# A Minibinder at the Surface of a Gfa-like Protein

The target, a Gfa-like protein from Hyphomicrobium: MADIFASGGCLCGAVTFTVAAPPTVMSQCCCTDCQHISGAGHLSIARFKRGDLEVSGQPKTHSMKADSGNAMTRYFCPDCGSRLFSETTGRPGIIGIVAGAFDDNSWFKPDMVIFKSSQPVWDITSCDVPGYETMPPPT

The starting minibinder, 89 residues long: ETLFQRILRLAQRLRKEGKSDAEIGERLAELVYSAGGSELTPDRFLDALMWANGFVDDDEAYERAQELARALEEGKLSYEEVVRVFASQ

Modelled complex:
């Protein structure tokens, strides 16, 4: 019997998933790409080891290259459009899952908010957590 | 405030103050040691260090972090020793 930490899926139920372990990081991203993808002022996302993710159904993908040269791949339900997962070649073995896709997301507690410089004035993210104007600067 | 958040806030503050990478690493090691071990799983702890040091979207750094998380799980390194390894990068 595999342990399950959390489960979720798209709006219509055509794509579902489980994760076997807790996330390694949780964030809210206010960048304009995340605004376009979510249709809100930010995207709330939890990152997991990809090997902990099991998917049922056939999500569709869209891939693009970031300025870094890394490929970003985003997964969504082709039937209802729900945004589900993301991954980047810059973080091999890590899968991001949008917090809203989980059946019970009460465990979601952002570790930080990023790209605050792009946050719309009408948007609200978690307070009392570390914030970055864009990304953490390299050391 | 969680240990994850404390790590990020300390790194942010010290960088704003112009401290060197070595000094930031020492201060993070002190924070982790004073917490009496880590309340974070090895994978979460390594992600906190990656974010604190700006190694996000760096596949080589992530590969090294995975190795360190395994060493923590196996008891081969302490959390404080992992911070020092990051400070030497």
């Amino acid at each position: 019997m595999a342990d399950i930490f959390a489960s979720g899926g798209c709006l219509c139920g055509a794509v579902t998933f489980t994760v076997a372990a807790p996330p390694t990081v949780m964030s809210q991203c206010c960048c304009t790409d995340c605004q376009h993808i979510s249709g809100a002022g930010h995207l709330s996302i939890a990152r997991f080891k990809r090997g902990d993710l099991e998917v049922s159904g056939q999500p569709k993908t869209h891939s693009m290259k970031a300025d870094s040269g890394n490929a970003m791949t985003r997964y969504f339900c082709p039937d209802c459009g729900s945004r589900l997962f993301s991954e980047t070649t810059g973080r091999p073995g890590i899968i991001g899952i949008v917090a809203g896709a989980f059946d019970d997301n009460s465990w979601f507690k952002p570790d930080m908010v990023i790209f605050k410089s792009s946050q719309p004035v009408w948007d609200i993210t978690s307070c009392d957590v570390p914030g970055y104007e864009t990304m953490p600067p390299p050391t | 405030e969680t240990l994850f958040q404390r790590i990020l806030r300390l790194a942010q503050r010290l960088r704003k103050e112009g401290k060197s990478d070595a000094e930031i690493g020492e201060r993070l090691a002190e924070l982790v040691y004073s917490a009496g071990g880590s309340e974070l799983t090895p994978d979460r702890f390594l992600d906190a260090l990656m974010w604190a040091n700006g190694f996000v979207d760096d596949d080589e750094a992530y590969e090294r972090a995975q190795e360190l998380a395994r060493a923590l799980e196996e008891g081969k390194l302490s959390y404080e020793e992992v911070v020092r390894v990051f400070a030497s990068q």

The site combines target strands, which carry Thr24, Val25 and Met112, with loops around Arg91 and Asp111 and a proline-rich tail ending at Thr139. All structures and binding outcomes here are computed estimates, and none has been measured. Each variant is built from and compared with the parent sequence, the best design up to that point.

## The hydrophobic patch and its surroundings

Q: Binder Leu8 rests against target Met112 and Pro130, and binder Trp51 against Met112, Ile114, Met135 and Pro136. What does Leu8→Arg/Trp51→Tyr do?

A: It is predicted to weaken binding greatly. No reliable pose emerges. Adding charge to this nonpolar patch and shrinking its aromatic partner could both contribute.

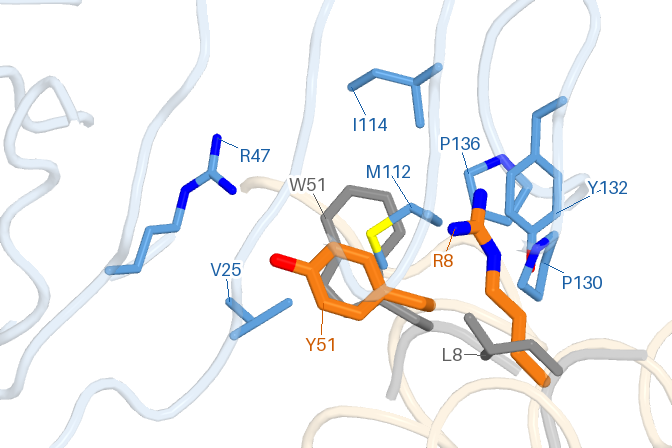
Leu8→Arg/Trp51→Tyr overlaid on the parent pose, with old side chains gray, new ones orange and target residues, including Met112 and Pro130, blue. Each close-up shows one of several predicted models, with close polar atoms joined by dashes; only those that persist from model to model count as bonds in the text.

Q: Binder Asp59, in helix 4, touches target Gly90 and Pro92 and shares a backbone hydrogen bond with Gly90. How does Asp59→Lys fare?

A: Predicted binding is reduced. The pose becomes uncertain, and the old contacts do not explain why, since lysine offers the same backbone.

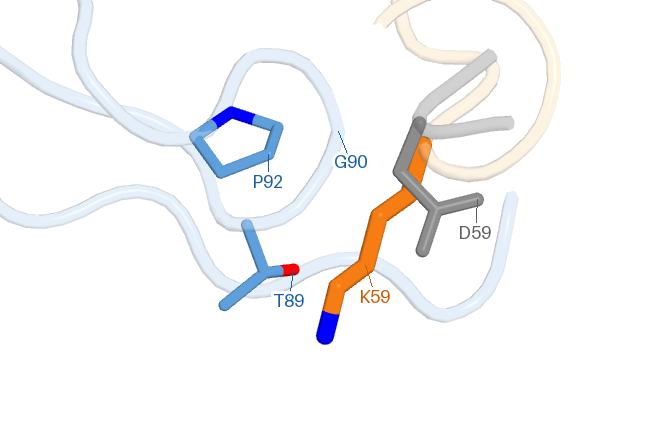
Asp59→Lys beside target Thr89, Gly90 and Pro92.

Q: Binder Gln5, in helix 1, leans on target Pro130. What about Gln5→Asn?

A: The predicted loss is large, with no dependable placement. Asparagine is one carbon shorter and may not reach the proline.

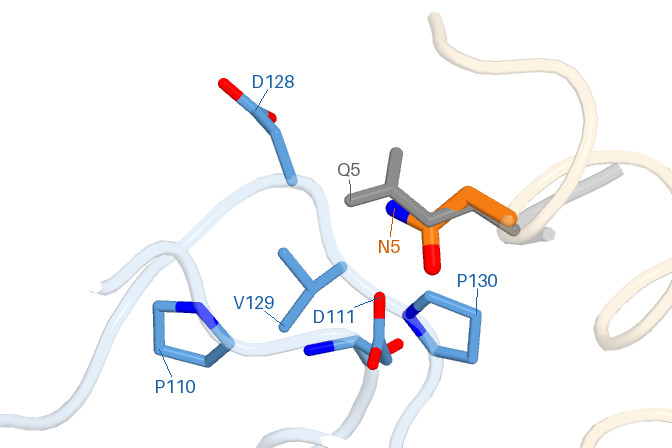
Gln5→Asn overlaid on the parent pose near target Pro130.

Q: Binder Phe4 meets target Val25, Asp111 and Met112, while binder Asn53 hydrogen-bonds to Thr139, backbone to backbone. What follows from Phe4→Ala/Asn53→His?

A: The modelled interface deteriorates sharply, leaving its contacts unresolved. Losing the phenyl ring plausibly opens a gap, though neither mutation is tested alone.

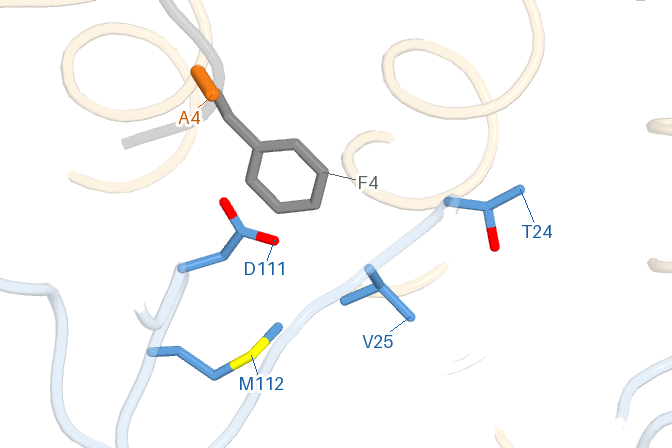
Phe4→Ala overlaid on the parent pose near target Val25, Asp111 and Met112.

## The end of the target chain

Q: Binder Asp21, in helix 2, lies against target Thr139. What happens with Asp21→Thr?

A: It is predicted to be very damaging. No convincing complex forms; perhaps threonine's branching next to the backbone disturbs the helix.

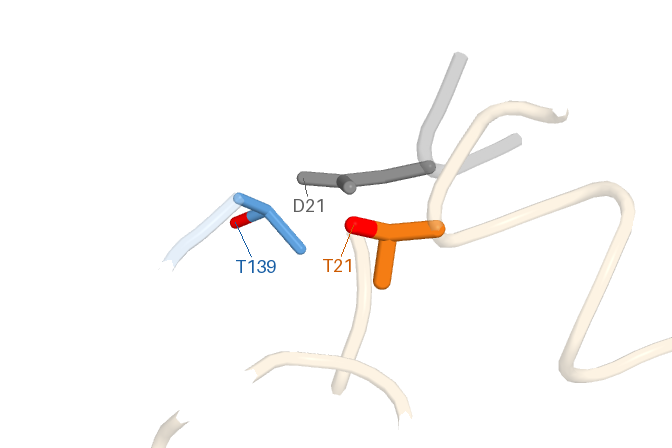
Asp21→Thr beside target Thr139.

Q: Binder Asn53, in helix 3, touches target Thr139 as well as bonding to its backbone. And if we make Asn53→Phe?

A: Predicted binding is improved, and this becomes the parent sequence. Phe53 keeps both contacts and binder Asp21 gains a hydrogen bond to Thr139, although binder Arg70 now approaches the like-charged target Lys49. The ring may help seat the tail.

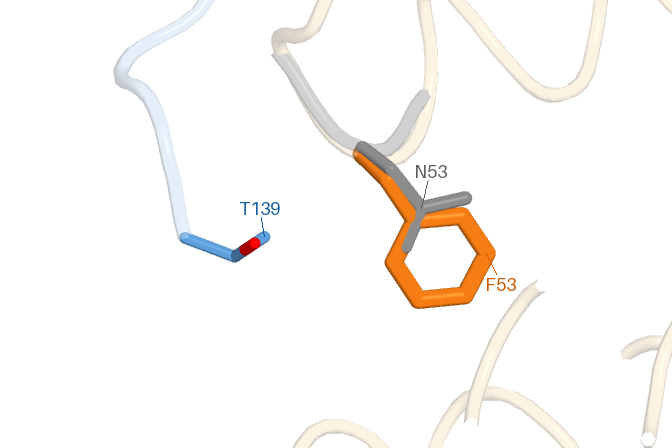
Asn53→Phe beside target Thr139.

## Across the loops and strands

Q: Binder Arg15 grazes target Pro137 and Thr139, and binder Tyr62 lies against Arg91 and Pro92. What comes of Arg15→Glu/Tyr62→Arg?

A: A large predicted loss follows, without a settled pose. Arg62 may repel target Arg91, but the glutamate could also matter.

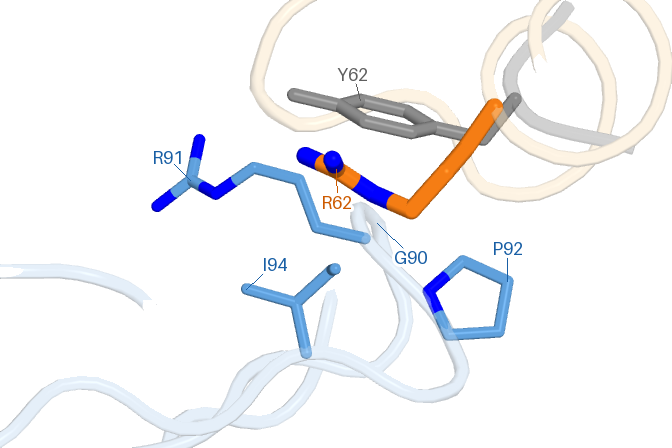
Tyr62→Arg overlaid on the parent pose near target Arg91 and Pro92.

Q: Binder Arg9 hydrogen-bonds to the backbone of target Asp128 and Val129; Gly54, in a binder loop, skims target Pro136 through Pro138. How about Arg9→Glu/Gly54→Asp?

A: Predicted binding is greatly reduced, and the binder's placement is unclear. Glutamate cannot donate arginine's hydrogen bonds, and aspartate may crowd the prolines.

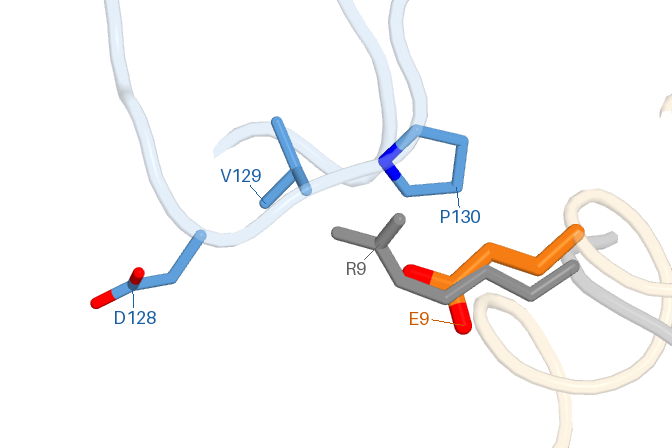
Arg9→Glu beside target Asp128, Val129 and Pro130.

Q: Asp57, in the same binder loop, forms a salt bridge with target Arg91, and its backbone hydrogen-bonds to target Asn70. What does Asp57→Gly do?

A: It is predicted to weaken binding severely. No trustworthy pose remains, possibly because glycine removes the charge pair and loosens the loop.

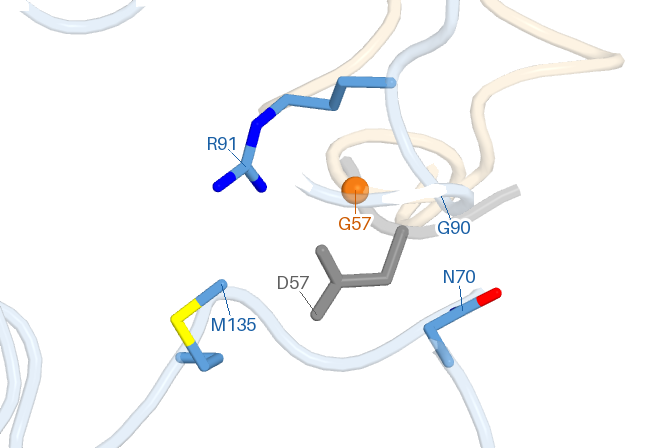
Asp57→Gly overlaid on the parent pose near target Asn70 and Arg91.

Q: Binder Arg44, in helix 3, pairs with target Asp111 and hydrogen-bonds to the backbone of target Thr24. What should we expect from Arg44→Met?

A: The predicted loss is large, and the docking uncertain. Methionine offers length without charge or a side-chain hydrogen-bond donor, suggesting that the polar contacts matter.

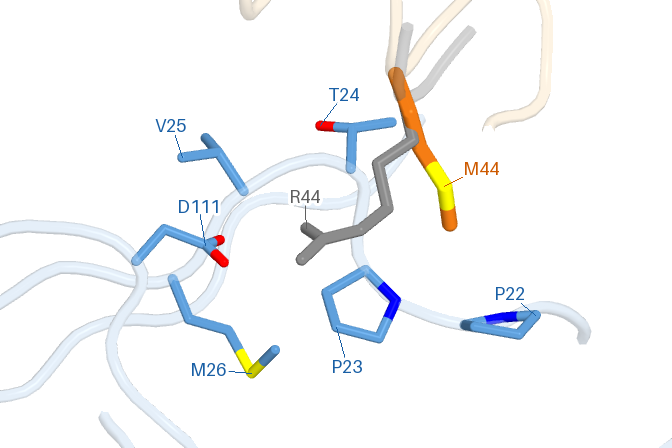
Arg44→Met beside target Thr24 and Asp111.

Q: Binder Asp21 hydrogen-bonds to target Thr139, and binder Gly54 brushes the tail's prolines. Where does Asp21→Pro/Gly54→Tyr lead?

A: The modelled interface deteriorates badly, with no clear arrangement. Proline may distort helix 2, or tyrosine may not fit beside the tail.

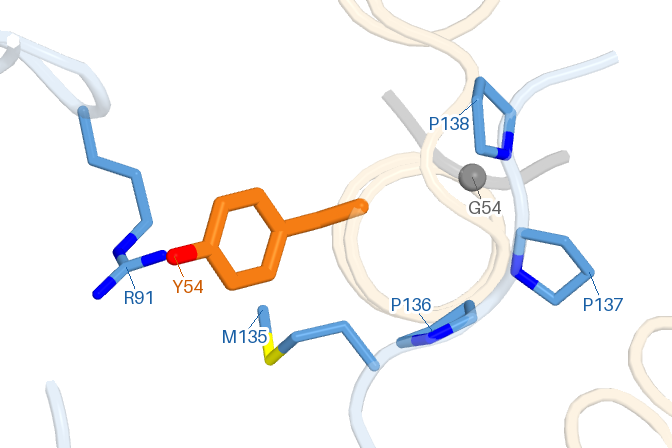
Gly54→Tyr overlaid on the parent pose near target Pro136, Pro137 and Pro138.

Q: Binder Leu8 sits against target Met112 and Pro130. What does Leu8→Arg do by itself?

A: It is predicted to be highly damaging even with binder Trp51 intact. No reliable pose appears, probably because burying a charge among nonpolar groups is costly.

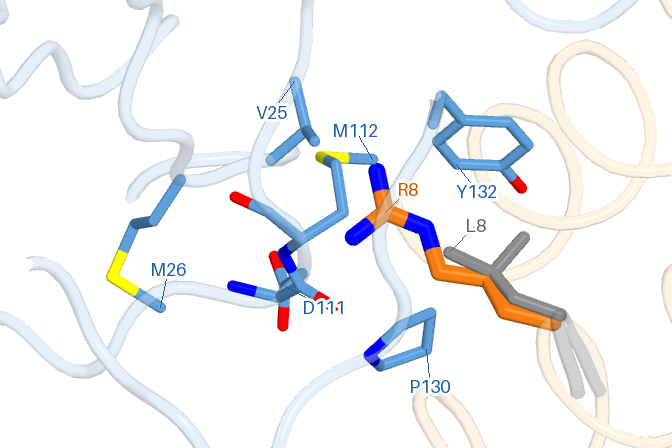
Leu8→Arg overlaid on the parent pose near target Met112 and Pro130.

Q: Binder Arg9 holds the target backbone at Asp128 and Val129, while binder Gly54 borders the prolines. How does Arg9→Glu/Gly54→Gln compare?

A: Predicted binding falls far below the parent's, with contacts undetermined. Both variants with Glu9 lose, hinting at lost hydrogen bonds or repulsion from target Asp128, but both also replace the glycine.

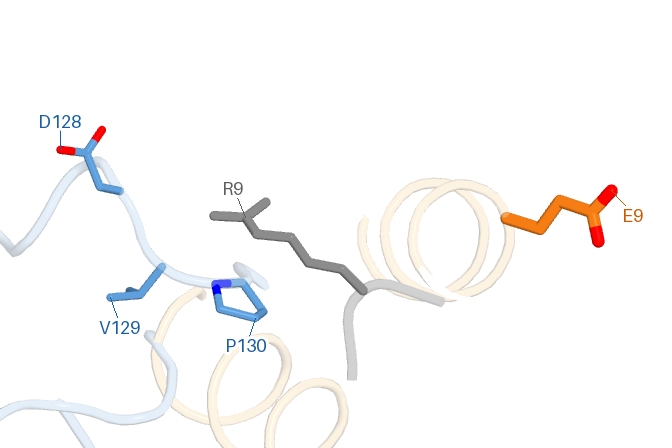
Arg9→Glu overlaid on the parent pose near target Asp128, Val129 and Pro130.

Q: Binder Arg44 bridges to target Asp111, whereas binder Arg70 sits near the positive target Lys49. What is the balance for Arg44→Glu/Arg70→Ile?

A: It is a heavy predicted loss, without a credible pose. Placing an acid opposite Asp111 likely outweighs any relief near Lys49.

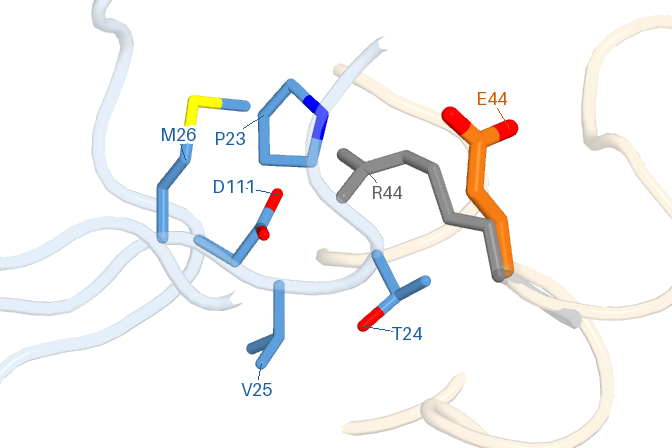
Arg44→Glu overlaid on the parent pose near target Thr24 and Asp111.

Q: Return to binder Leu8, against target Met112 and Pro130. What about Leu8→Trp?

A: Predicted binding is sharply reduced, and the binder finds no definite seat. Tryptophan is hydrophobic but bulky, so size appears to matter here too.

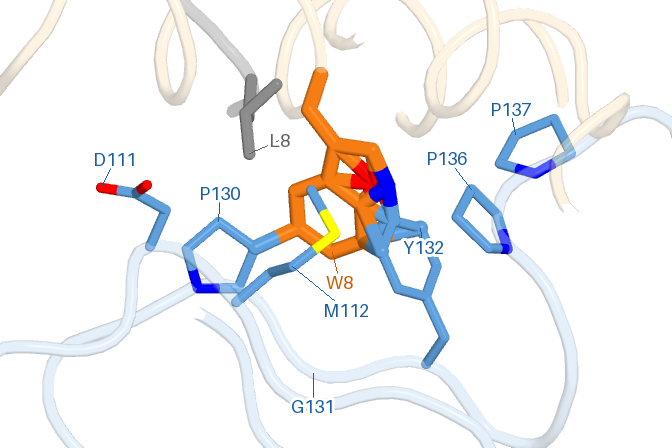
Leu8→Trp beside target Met112, Pro130 and Tyr132.

Q: With binder Arg44 engaging target Thr24 and Asp111, what happens on making Arg44→Pro?

A: This is predicted to weaken binding greatly, and the pose is unresolved. Like methionine and glutamate, proline cannot supply the salt bridge; it may also bend helix 3.

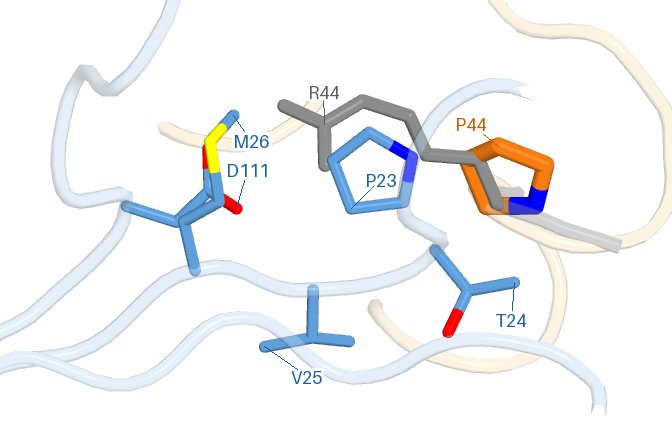
Arg44→Pro beside target Thr24 and Asp111.

## The tail and the Arg91 loop

Q: Binder Gly54 lightly meets the tail's prolines, and binder Tyr62 contacts target Arg91 and Pro92. What does Gly54→Tyr/Tyr62→Trp bring?

A: The pair is predicted to be very damaging, with no secure placement. Added bulk could obstruct either site.

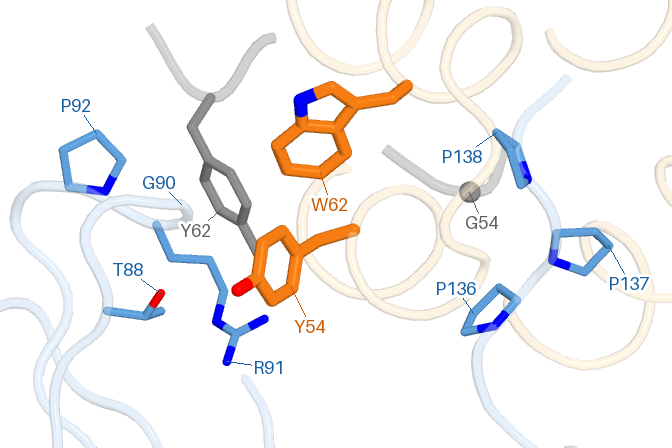
Gly54→Tyr/Tyr62→Trp overlaid on the parent pose near target Arg91, Pro92 and Pro137.

Q: Binder Gln12, in helix 1, hydrogen-bonds to the backbone of target Gly131 and rests on Tyr132. How does Gln12→Glu fare?

A: There is a predicted loss. Glu12 drops the hydrogen bond and only grazes target Tyr132 and Pro137, though binder Arg15 settles against Pro137. The likely cause is the missing amide donor.

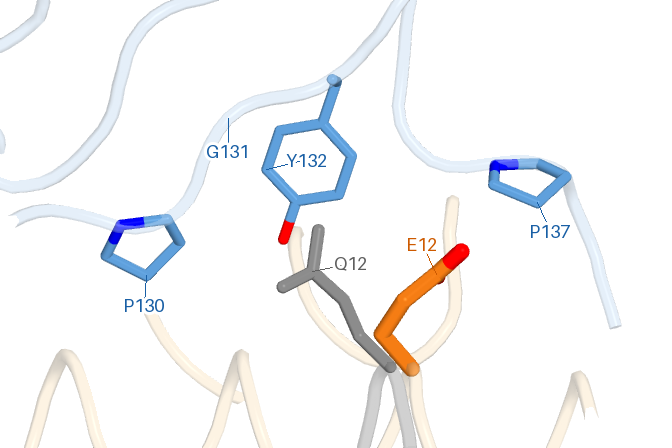
Gln12→Glu beside target Gly131, Tyr132 and Pro137.

Q: Binder Asp21 hydrogen-bonds to target Thr139, and binder Asp59 contacts Gly90 and Pro92. What results from Asp21→Arg/Asp59→Lys?

A: The pair is predicted to strengthen binding greatly, and both mutations are kept. Arg21 hydrogen-bonds to Thr139, now including its backbone, while Lys59 retains only the Pro92 contact. Binder Arg15 bonds to the backbone of target Pro137 and lies against Pro137 and Thr139, and binder Arg70 no longer approaches target Lys49.

Arginine's reach and charge may suit the end of the target chain. Asp59→Lys alone is a predicted loss, which points toward Arg21, but that comparison uses a different parent and Arg21 is never tested separately.

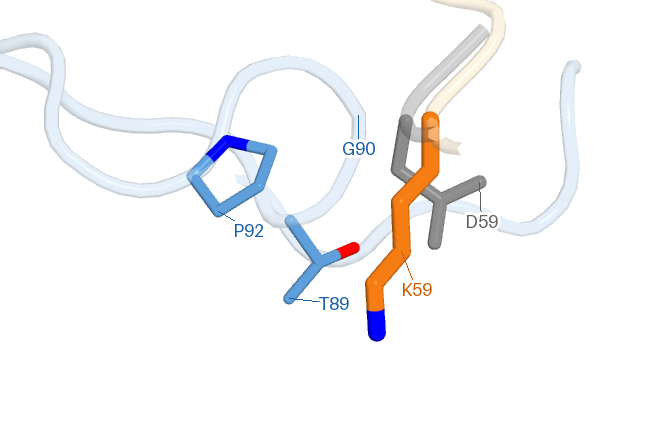
Asp59→Lys beside target Thr89, Gly90 and Pro92.

## The whole interface

The best design overall carries Asp21→Arg/Asn53→Phe/Asp59→Lys, a large predicted gain over the start: ETLFQRILRLAQRLRKEGKSRAEIGERLAELVYSAGGSELTPDRFLDALMWAFGFVDDKEAYERAQELARALEEGKLSYEEVVRVFASQ

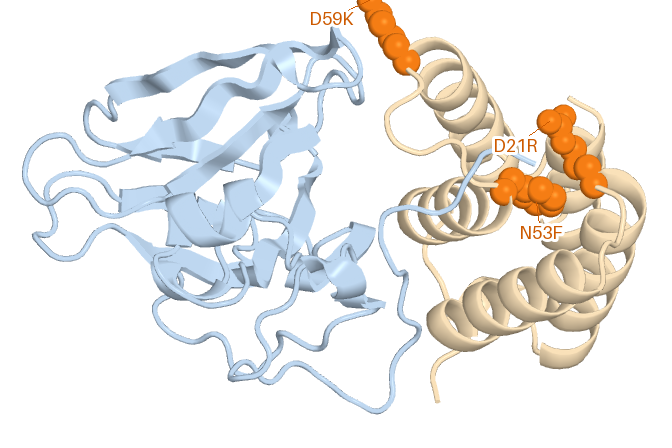
The final complex, with the target pale blue, the binder pale orange and side chains that differ from the start as orange spheres.

What does this target want? The predictions favor nonpolar binder residues over the patch around target Val25, Met112 and Pro130: a medium-sized leucine at position 8, accompanied by aromatic Phe4 and Trp51. Those rings, like binder Tyr62 against the target's Arg91 loop, are changed only in pairs, so their individual importance is less certain.

Around the patch, the predictions favor salt bridges from binder Arg44 to target Asp111 and from binder Asp57 to target Arg91. Along the tail, they favor glutamine's reach at binder position 5 and donors to the target backbone: Arg9, Gln12, Arg15 and Arg21, the last in combination with Lys59. Phenylalanine is preferred to asparagine at binder position 53.

In the binder, the predictions argue against charge or extra bulk at position 8, an acid at 12, threonine at 21 and removing either of those salt bridges. More tentatively, they also disfavor an acid at 9 and adding a side chain to Gly54.